Substitutions in a minibinder against a cyanobacterial thioredoxin family protein

The starting design is an 83-residue minibinder whose four helices sit against loops and a neighbouring helix of its target, a thioredoxin family protein from Cyanophyceae. Nothing here is measured; all structures and outcomes are computed predictions.

Target: MRLILYSKPGCHLCEGLQEKLEKIQNLAFELEIRDITTRDDWFLAYQYEVPVLYLSNHAGTKDPKEDLIEKPLPRPSPRASVQQLEQMLRKYLSNEKK

Starting design: DDDERMERAVEYFEKAIKGASDKELIEILADLLLYAQWLLDPEEKEEIKEMIKEGEKEGKVPREEFKSRMKFLIKILREWLAQ

The two are predicted to dock like this:
Amino acid sequence: MRLILYSKPGCHLCEGLQEKLEKIQNLAFELEIRDITTRDDWFLAYQYEVPVLYLSNHAGTKDPKEDLIEKPLPRPSPRASVQQLEQMLRKYLSNEKK
Amino acid sequence: DDDERMERAVEYFEKAIKGASDKELIEILADLLLYAQWLLDPEEKEEIKEMIKEGEKEGKVPREEFKSRMKFLIKILREWLAQ
């Protein structure tokens, strides 16, 4: 499973969320950071929304035959603890089991 | 500490409004929106986005209206942080 974080340079809220996600040890996921300033479609979608999280069913995949499914996750409070973030993600990861 | 980090950001925004150019007021309001959006209903969020877009289009802003909205956002952020 891959967790996608839409972010931008200088976004302290984005940096804080990334730091917390990187501290999660009890869940198996890859973290992909997408800088919205590098693509116009991302910038238009997320410039007033960052940080934004998506869950993908591709864990750093290079397999072109896998279906790409990206699901939006709830926006966590900037005051959420690492434990609260892990609990939220665990709920969504268990819903993705097959 | 997340609360201290947030409080320092709010203090920074409040100080930055003083002496800000119209361009700087637009940037500050956009940043405040990112911080406060958890606390706003959808209509309030959209209204602020429209203020920012109009300011960017015109290159100038109704300064007292901008400052009033910024003070409101700072107020609700501080109330939220005091909980």
């Amino acid at each position: 499973m891959r967790l996608i974080l839409y972010s931008k340079p200088g976004c302290h809220l984005c940096e804080g969320l990334q730091e917390k996600l990187e501290k999660i040890q009890n869940l198996a996921f890859e973290l992909e950071i997408r800088d919205i300033t590098t693509r116009d479609d991302w910038f238009l979608a997320y410039q007033y929304e960052v940080p934004v999280l998506y869950l993908s069913n591709h864990a750093g995949t290079k397999d072109p035959k896998e279906d790409l499914i990206e699901k939006p996750l709830p926006r966590p409070s900037p005051r959420a603890s690492v434990q609260q973030l892990e609990q939220m993600l665990r709920k969504y990861l268990s819903n993705e089991k097959k | 500490d997340d609360d201290e980090r947030m409080e320092r950001a709010v203090e920074y925004f409040e100080k930055a409004i003083k002496g800000a150019s119209d361009k700087e007021l637009i940037e500050i309001l956009a940043d405040l929106l990112l911080y406060a959006q958890w606390l706003l209903d959808p209509e309030e969020k959209e209204e602020i986005k429209e203020m920012i877009k109009e300011g960017e289009k015109e290159g100038k802003v109704p300064r007292e209206e901008f400052k009033s909205r910024m003070k409101f956002l700072i107020k609700i952020l501080r109330e939220w942080l005091a909980q």

Residues belong to the binder unless marked as the target's. On helix 2, Leu34 covers target Tyr48 to Val50, Gln37 meets target Arg75, and Trp38 lies along the target's Arg75–Pro78 loop. Helix 3 faces target Tyr48 and Glu49, while helices 1 and 4 reach target Pro78 and Arg79. Each step modifies the reference, the best design so far.

The first step changes Gln37 to Lys and Ile52 to Phe. Gln37 hydrogen-bonds to target Arg75, and Ile52, on helix 3, rests against target Tyr48. Swapped into the reference, the pair greatly impairs predicted binding. No reliable pose emerges, though repulsion between lysine and target Arg75 is a plausible cause.

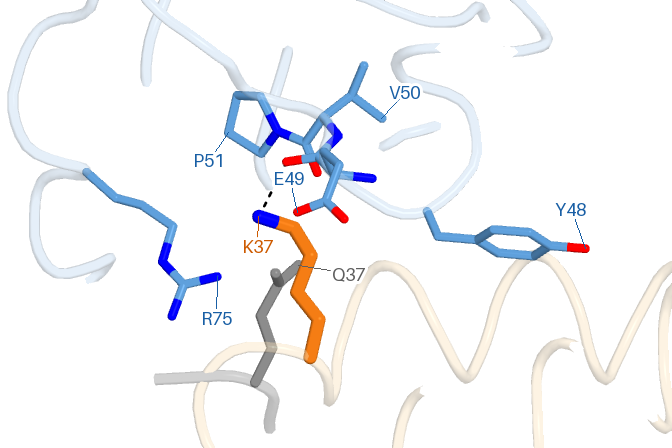
Gln37 to Lys near target Glu49 and Arg75, with the old side chain gray, the new orange and target residues blue. Here and below, any dashes link polar atoms that lie close in one sampled model; the description keeps to bonds found in a majority of the models.

Next come Trp38 to Tyr and Arg63 to Gln. Trp38 touches target Leu13 and Arg75–Pro78 and hydrogen-bonds to the target's Pro76 backbone; Arg63, on helix 4, has no stable contact. The pair appears to improve modelled binding and is kept. Tyr38 touches only target Pro76–Pro78, and Gln63 stays unengaged, so the contacts do not explain the gain.

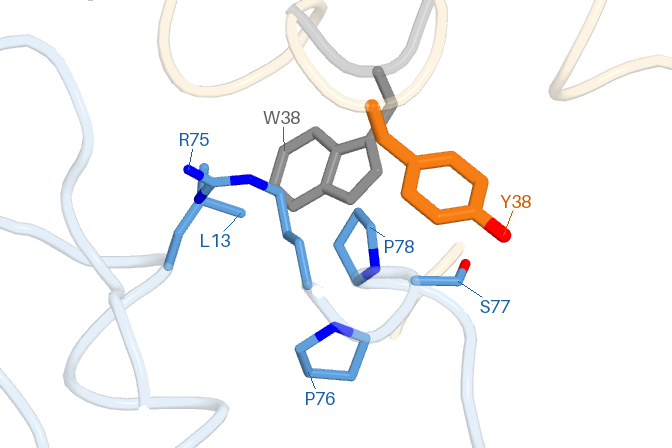
Trp38 to Tyr near target Leu13 and Arg75–Pro78.

Binding is evaluated for Ile52 to Leu and Lys53 to Arg, both on helix 3 against target Tyr48. They are predicted to help and are carried forward. Leu52 keeps its contact, Arr53's counterpart contact fades, and Met6 gains target Arg79. Leucine may fit the ring better, but neither substitution is tested alone.

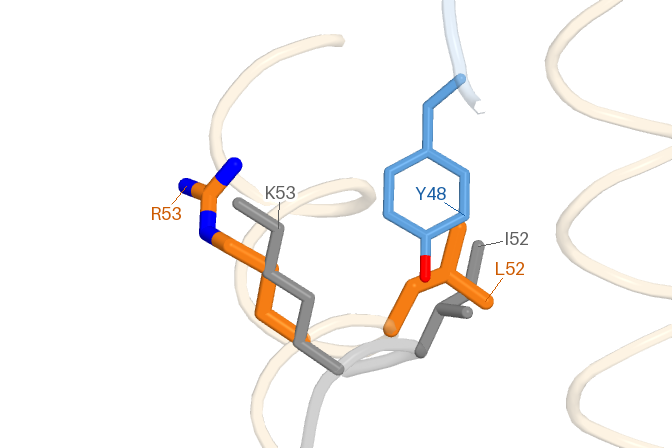
Ile52 to Leu and Lys53 to Arg beside target Tyr48.

On helix 2, Ala30 to Met, Tyr35 to Arg and Gln37 to Ser replace residues touching target Tyr48, Leu13 and Arg75, respectively. Per the model, they probably lower affinity sharply. The binder is no longer placed with confidence; crowding, charge beside a hydrophobic residue and lost hydrogen bonds could each contribute.

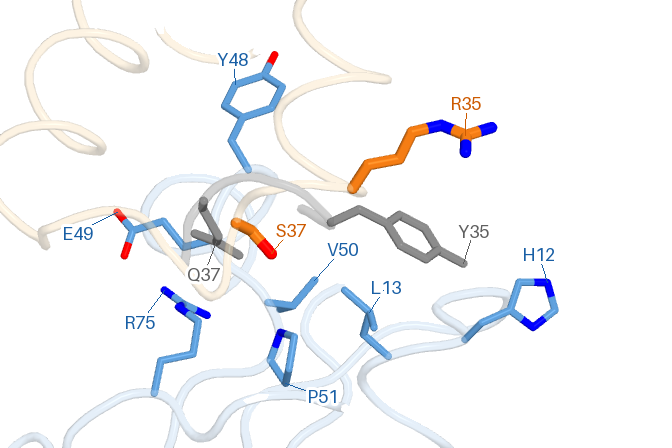
Gln37 to Ser and Tyr35 to Arg near target Leu13, Glu49 and Arg75.

Lys18 to Glu (loop), Lys57 to Arg (helix 3) and Ile76 to Arg (helix 4) alter residues without lasting target contacts. Placed in the reference, they boost predicted binding and are retained. The new side chains also stay unengaged and Tyr38 loses target Pro76, leaving the gain unexplained.

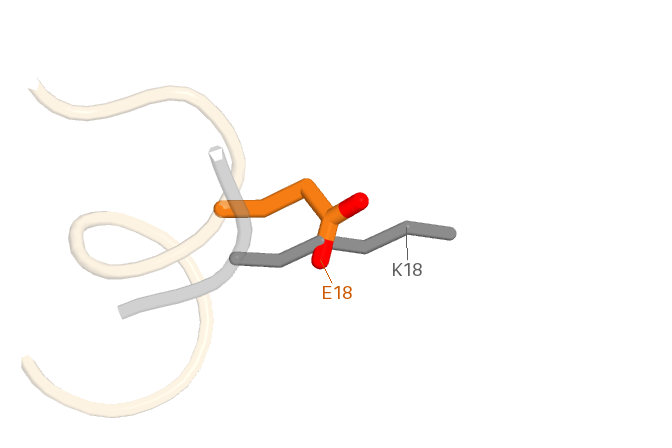
Lys18 to Glu, with no target residue close enough to draw.

Arg5 to Glu, on helix 1, accompanies Gln37 to Arg. Arg5 forms a salt bridge with target Glu19, and Gln37 now hydrogen-bonds to target Arg75 and the backbone of target Glu49 and Val50. The pair appears to impair modelled binding severely. Glu5 loses the bridge. Arg37 pairs with target Glu49 but brings positive charge near target Arg75, which may outweigh that attraction.

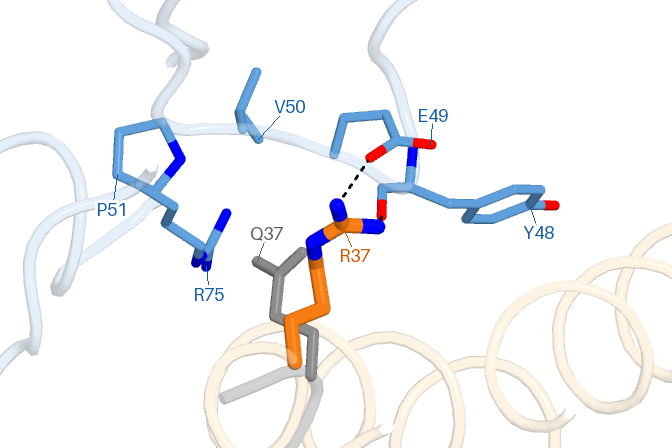
Gln37 to Arg near target Tyr48, Glu49 and Arg75.

Binding is evaluated for Asp1 to Ser, Gln37 to Arg and Tyr38 to Trp. Asp1 has no steady partner, Gln37 holds its hydrogen bonds, and Tyr38 touches target Arg75, Ser77 and Pro78. The set hurts predicted binding badly. Arg37 again meets both charges, and Trp38 lacks the contact with target Arg75, suggesting a poorer fit there.

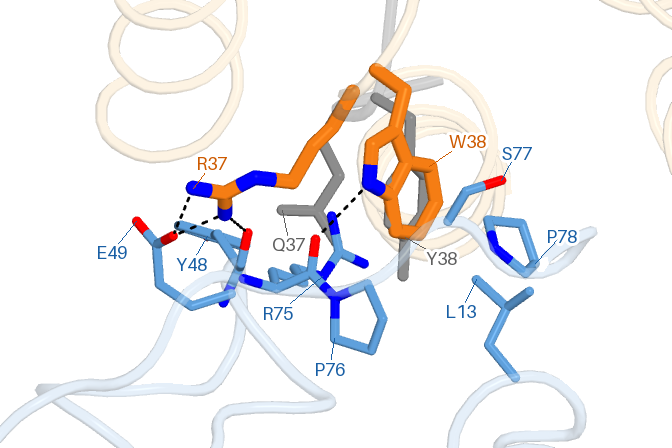
Tyr38 to Trp and Gln37 to Arg near target Glu49 and Arg75–Pro78.

Gln37 to Arg is then paired with Asp31 to Thr, replacing a helix 2 residue salt-bridged to target Lys8. Per the model, affinity probably falls steeply. That bridge disappears, Arg37 approaches target Arg75, and Tyr38 loses target Arg75 and Pro78. Both substitutions plausibly worsen the match of charges.

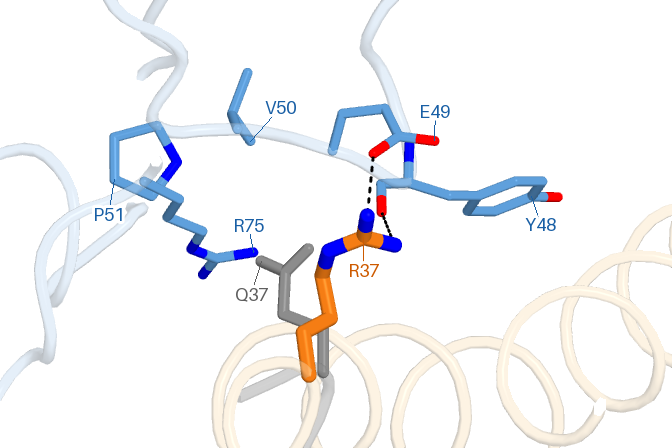
Gln37 to Arg beside target Tyr48–Pro51 and Arg75.

Gln37 to Trp replaces the same hydrogen-bonding amide, alongside Glu56 to Val on helix 3, where the glutamate grazes target Tyr48. Swapped into the reference, they impair predicted binding. Val56 remains marginal, and Trp37 lies against target Glu49 and Arg75 without hydrogen bonds, suggesting that bulk cannot replace them.

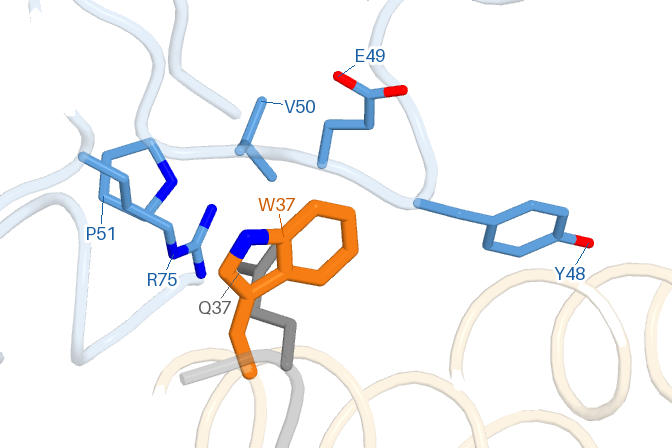
Gln37 to Trp near target Glu49, Val50 and Arg75.

Ala30 to Arg and Leu33 to Lys change helix 2 residues that touch target Tyr48, Leu33 only lightly. They appear to impair modelled binding greatly. No dependable complex results, perhaps because long, charged side chains fit poorly beside this ring.

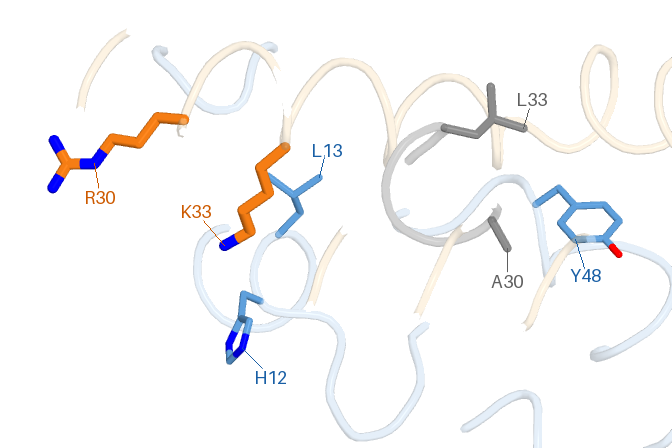
Ala30 to Arg and Leu33 to Lys, overlaid on the reference pose near target His12, Leu13 and Tyr48.

Binding is evaluated for Asp31 to Pro and Tyr38 to Trp, which replace partners of target Lys8 and the target's Arg75–Pro78 loop. Predicted binding suffers heavily. Pro31 loses the salt bridge and may distort helix 2, since proline lacks a backbone amide hydrogen. Trp38 reaches only target Ser77 and Pro78.

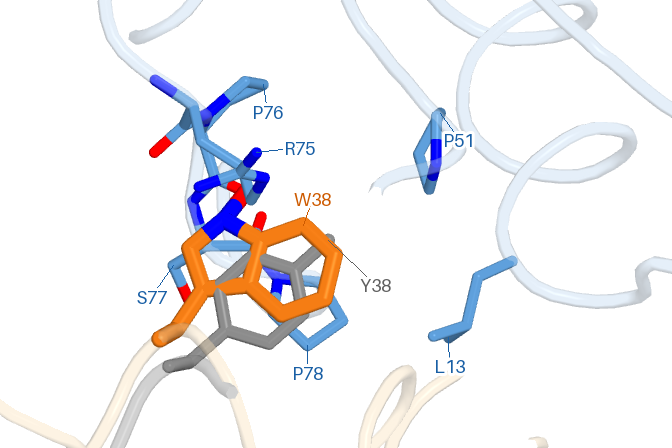
Tyr38 to Trp near target Leu13 and Arg75–Pro78.

Leu33 to Phe, Gln37 to Thr and Lys49 to Ile follow. Leu33 grazes target Tyr48, Gln37 links two target loops, and Lys49, on helix 3, touches target Tyr48 while pairing with target Glu49. Per the model, affinity probably drops sharply. Phe33 and Ile49 both contact the ring, but this apparently cannot repay the lost salt bridge and hydrogen bonds.

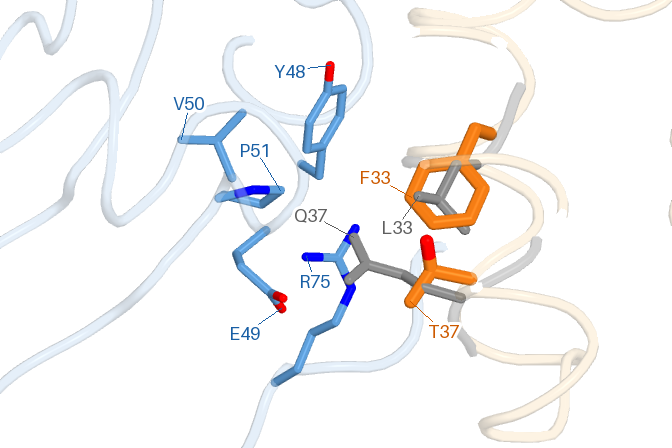
Gln37 to Thr and Leu33 to Phe near target Tyr48, Glu49 and Arg75.

Leu34 to Tyr comes with Trp80 to Lys. Leu34 covers target Tyr48–Val50; Trp80, on helix 4, lies against target Pro78 and Arg79. Introduced into the reference, they severely impair predicted binding. The pose becomes uncertain, possibly because tyrosine is too large and lysine lacks tryptophan's broad face.

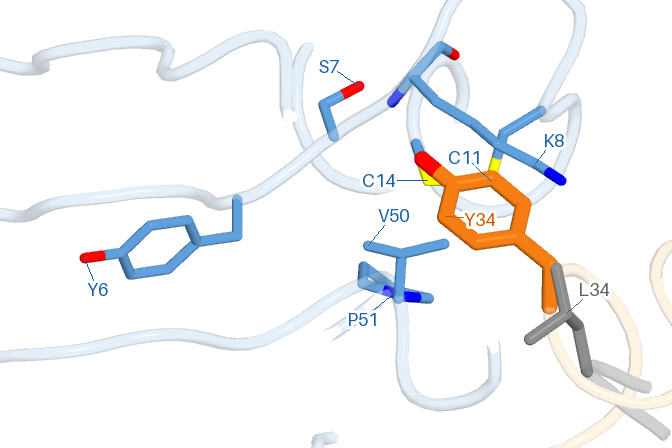
Leu34 to Tyr, overlaid on the reference pose near target Lys8, Cys11, Val50 and Pro51.

Asp3 to Gln and Arg53 to Ile replace a salt-bridge partner of target Arg79 and a marginal neighbour of target Tyr48. They appear to impair modelled binding. Ile53 stays marginal, while Gln3 offers target Arg79 a neutral hydrogen bond, probably weaker than the charge pair.

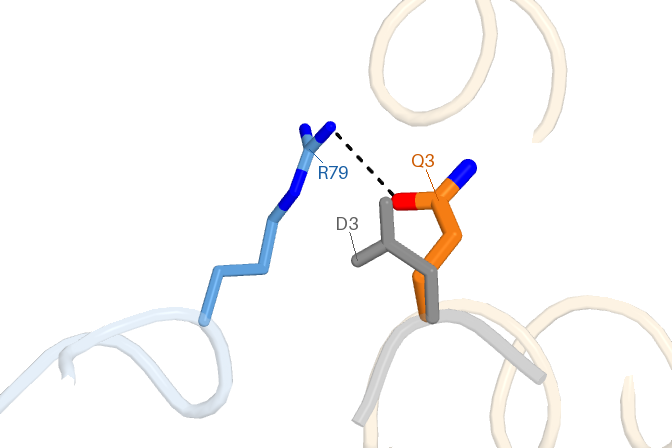
Asp3 to Gln beside target Arg79.

Binding is evaluated for Asp2 to Ser, Tyr38 to Trp and Lys45 to Arg. Asp2 and Lys45 pair with target Lys20 and Glu49, respectively, and Tyr38 lines the target's Arg75–Pro78 loop. The set hurts predicted binding greatly. Trp38 keeps the loop contacts and Ser2 hydrogen-bonds to the target's Pro78 backbone, but both salt bridges vanish, a likely cost.

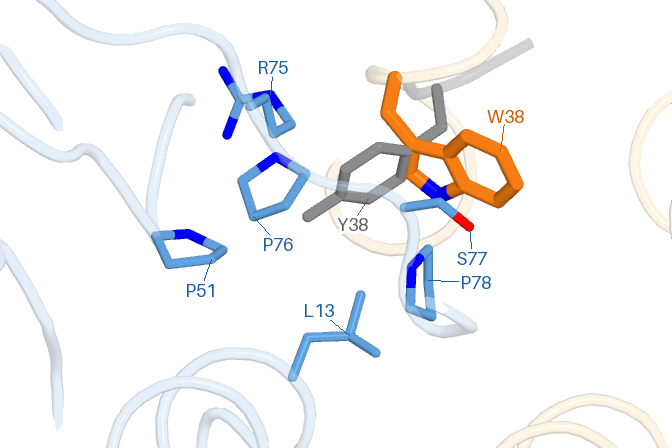
Tyr38 to Trp beside target Arg75–Pro78.

Asp2 to Pro with Tyr38 to Trp again replaces the partners of target Lys20 and that loop. Per the model, the pair probably lowers affinity by a wide margin. Pro2 forms no bridge, Trp38 misses target Ser77, and Met6 loses target Pro78; either substitution could be responsible.

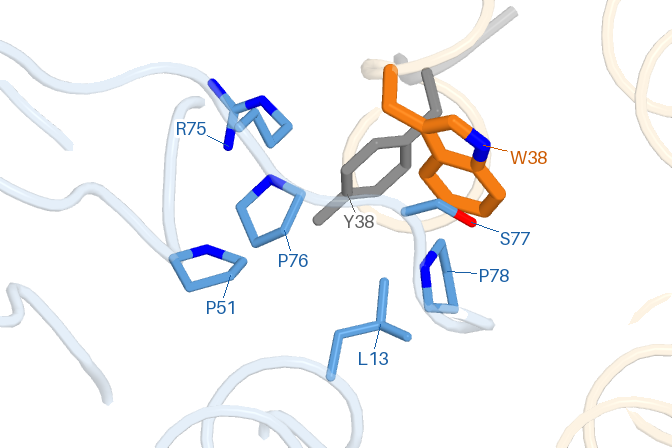
Tyr38 to Trp near target Pro51 and Arg75–Pro78.

On helix 1, Arg5 to His and Met6 to Gln replace the partner of target Glu19 and a nonpolar contact with target Pro78 and Arg79. Swapped into the reference, they greatly impair predicted binding. No trustworthy pose remains, perhaps because this helix loses both attachments.

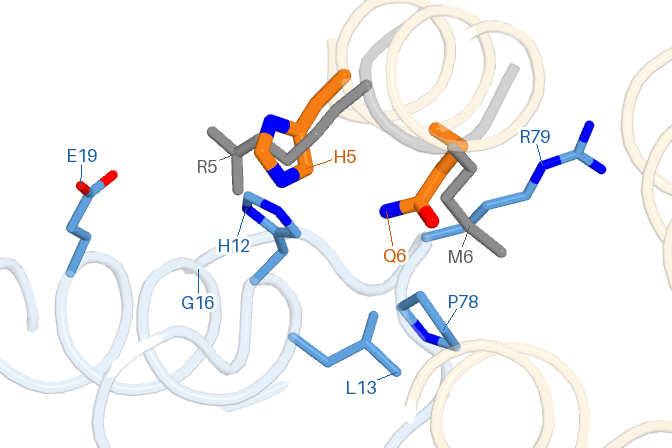
Met6 to Gln and Arg5 to His near target Glu19, Pro78 and Arg79.

Ala30 to Val and Leu33 to Met alter a direct and a glancing contact with target Tyr48. They appear to impair modelled binding. Both new residues touch the ring, while Tyr38 trades target Arg75 for target Pro76, so added bulk may shift helix 2.

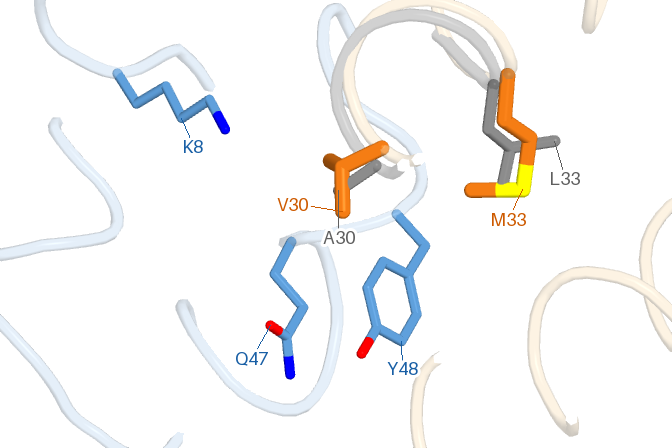
Ala30 to Val and Leu33 to Met near target Lys8, Gln47 and Tyr48.

The best design, predicted to bind far better than the start, carries Lys18 to Glu, Trp38 to Tyr, Ile52 to Leu, Lys53 to Arg, Lys57 to Arg, Arg63 to Gln and Ile76 to Arg.

Final design: DDDERMERAVEYFEKAIEGASDKELIEILADLLLYAQYLLDPEEKEEIKEMLREGEREGKVPQEEFKSRMKFLIKRLREWLAQ

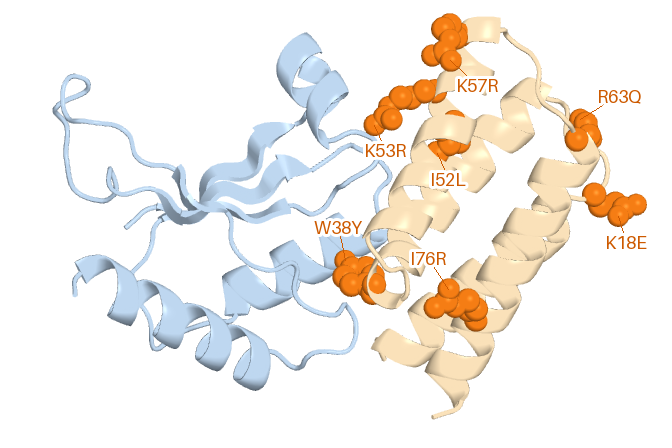
The final complex, with the target pale blue, the binder pale orange and side chains that differ from the start as orange spheres.

The predictions favor a neutral, hydrogen-bonding Gln37 between the target's Glu49–Val50 backbone and target Arg75, flanked by Leu34 and Tyr38. They favor small Ala30 and aliphatic Leu52 against target Tyr48, and nonpolar Met6 and Trp80 over target Pro78 and Arg79. Around this core, Asp2, Asp3 and Asp31 complement target Lys20, Arg79 and Lys8, Arg5 complements target Glu19, and Lys45 and Lys49 complement target Glu49. Because substitutions always come in groups, these individual roles are inferences. With that caution, the predictions argue against replacing Gln37, enlarging Ala30, restoring Trp38, putting proline in the contact helices or giving up the surrounding salt bridges.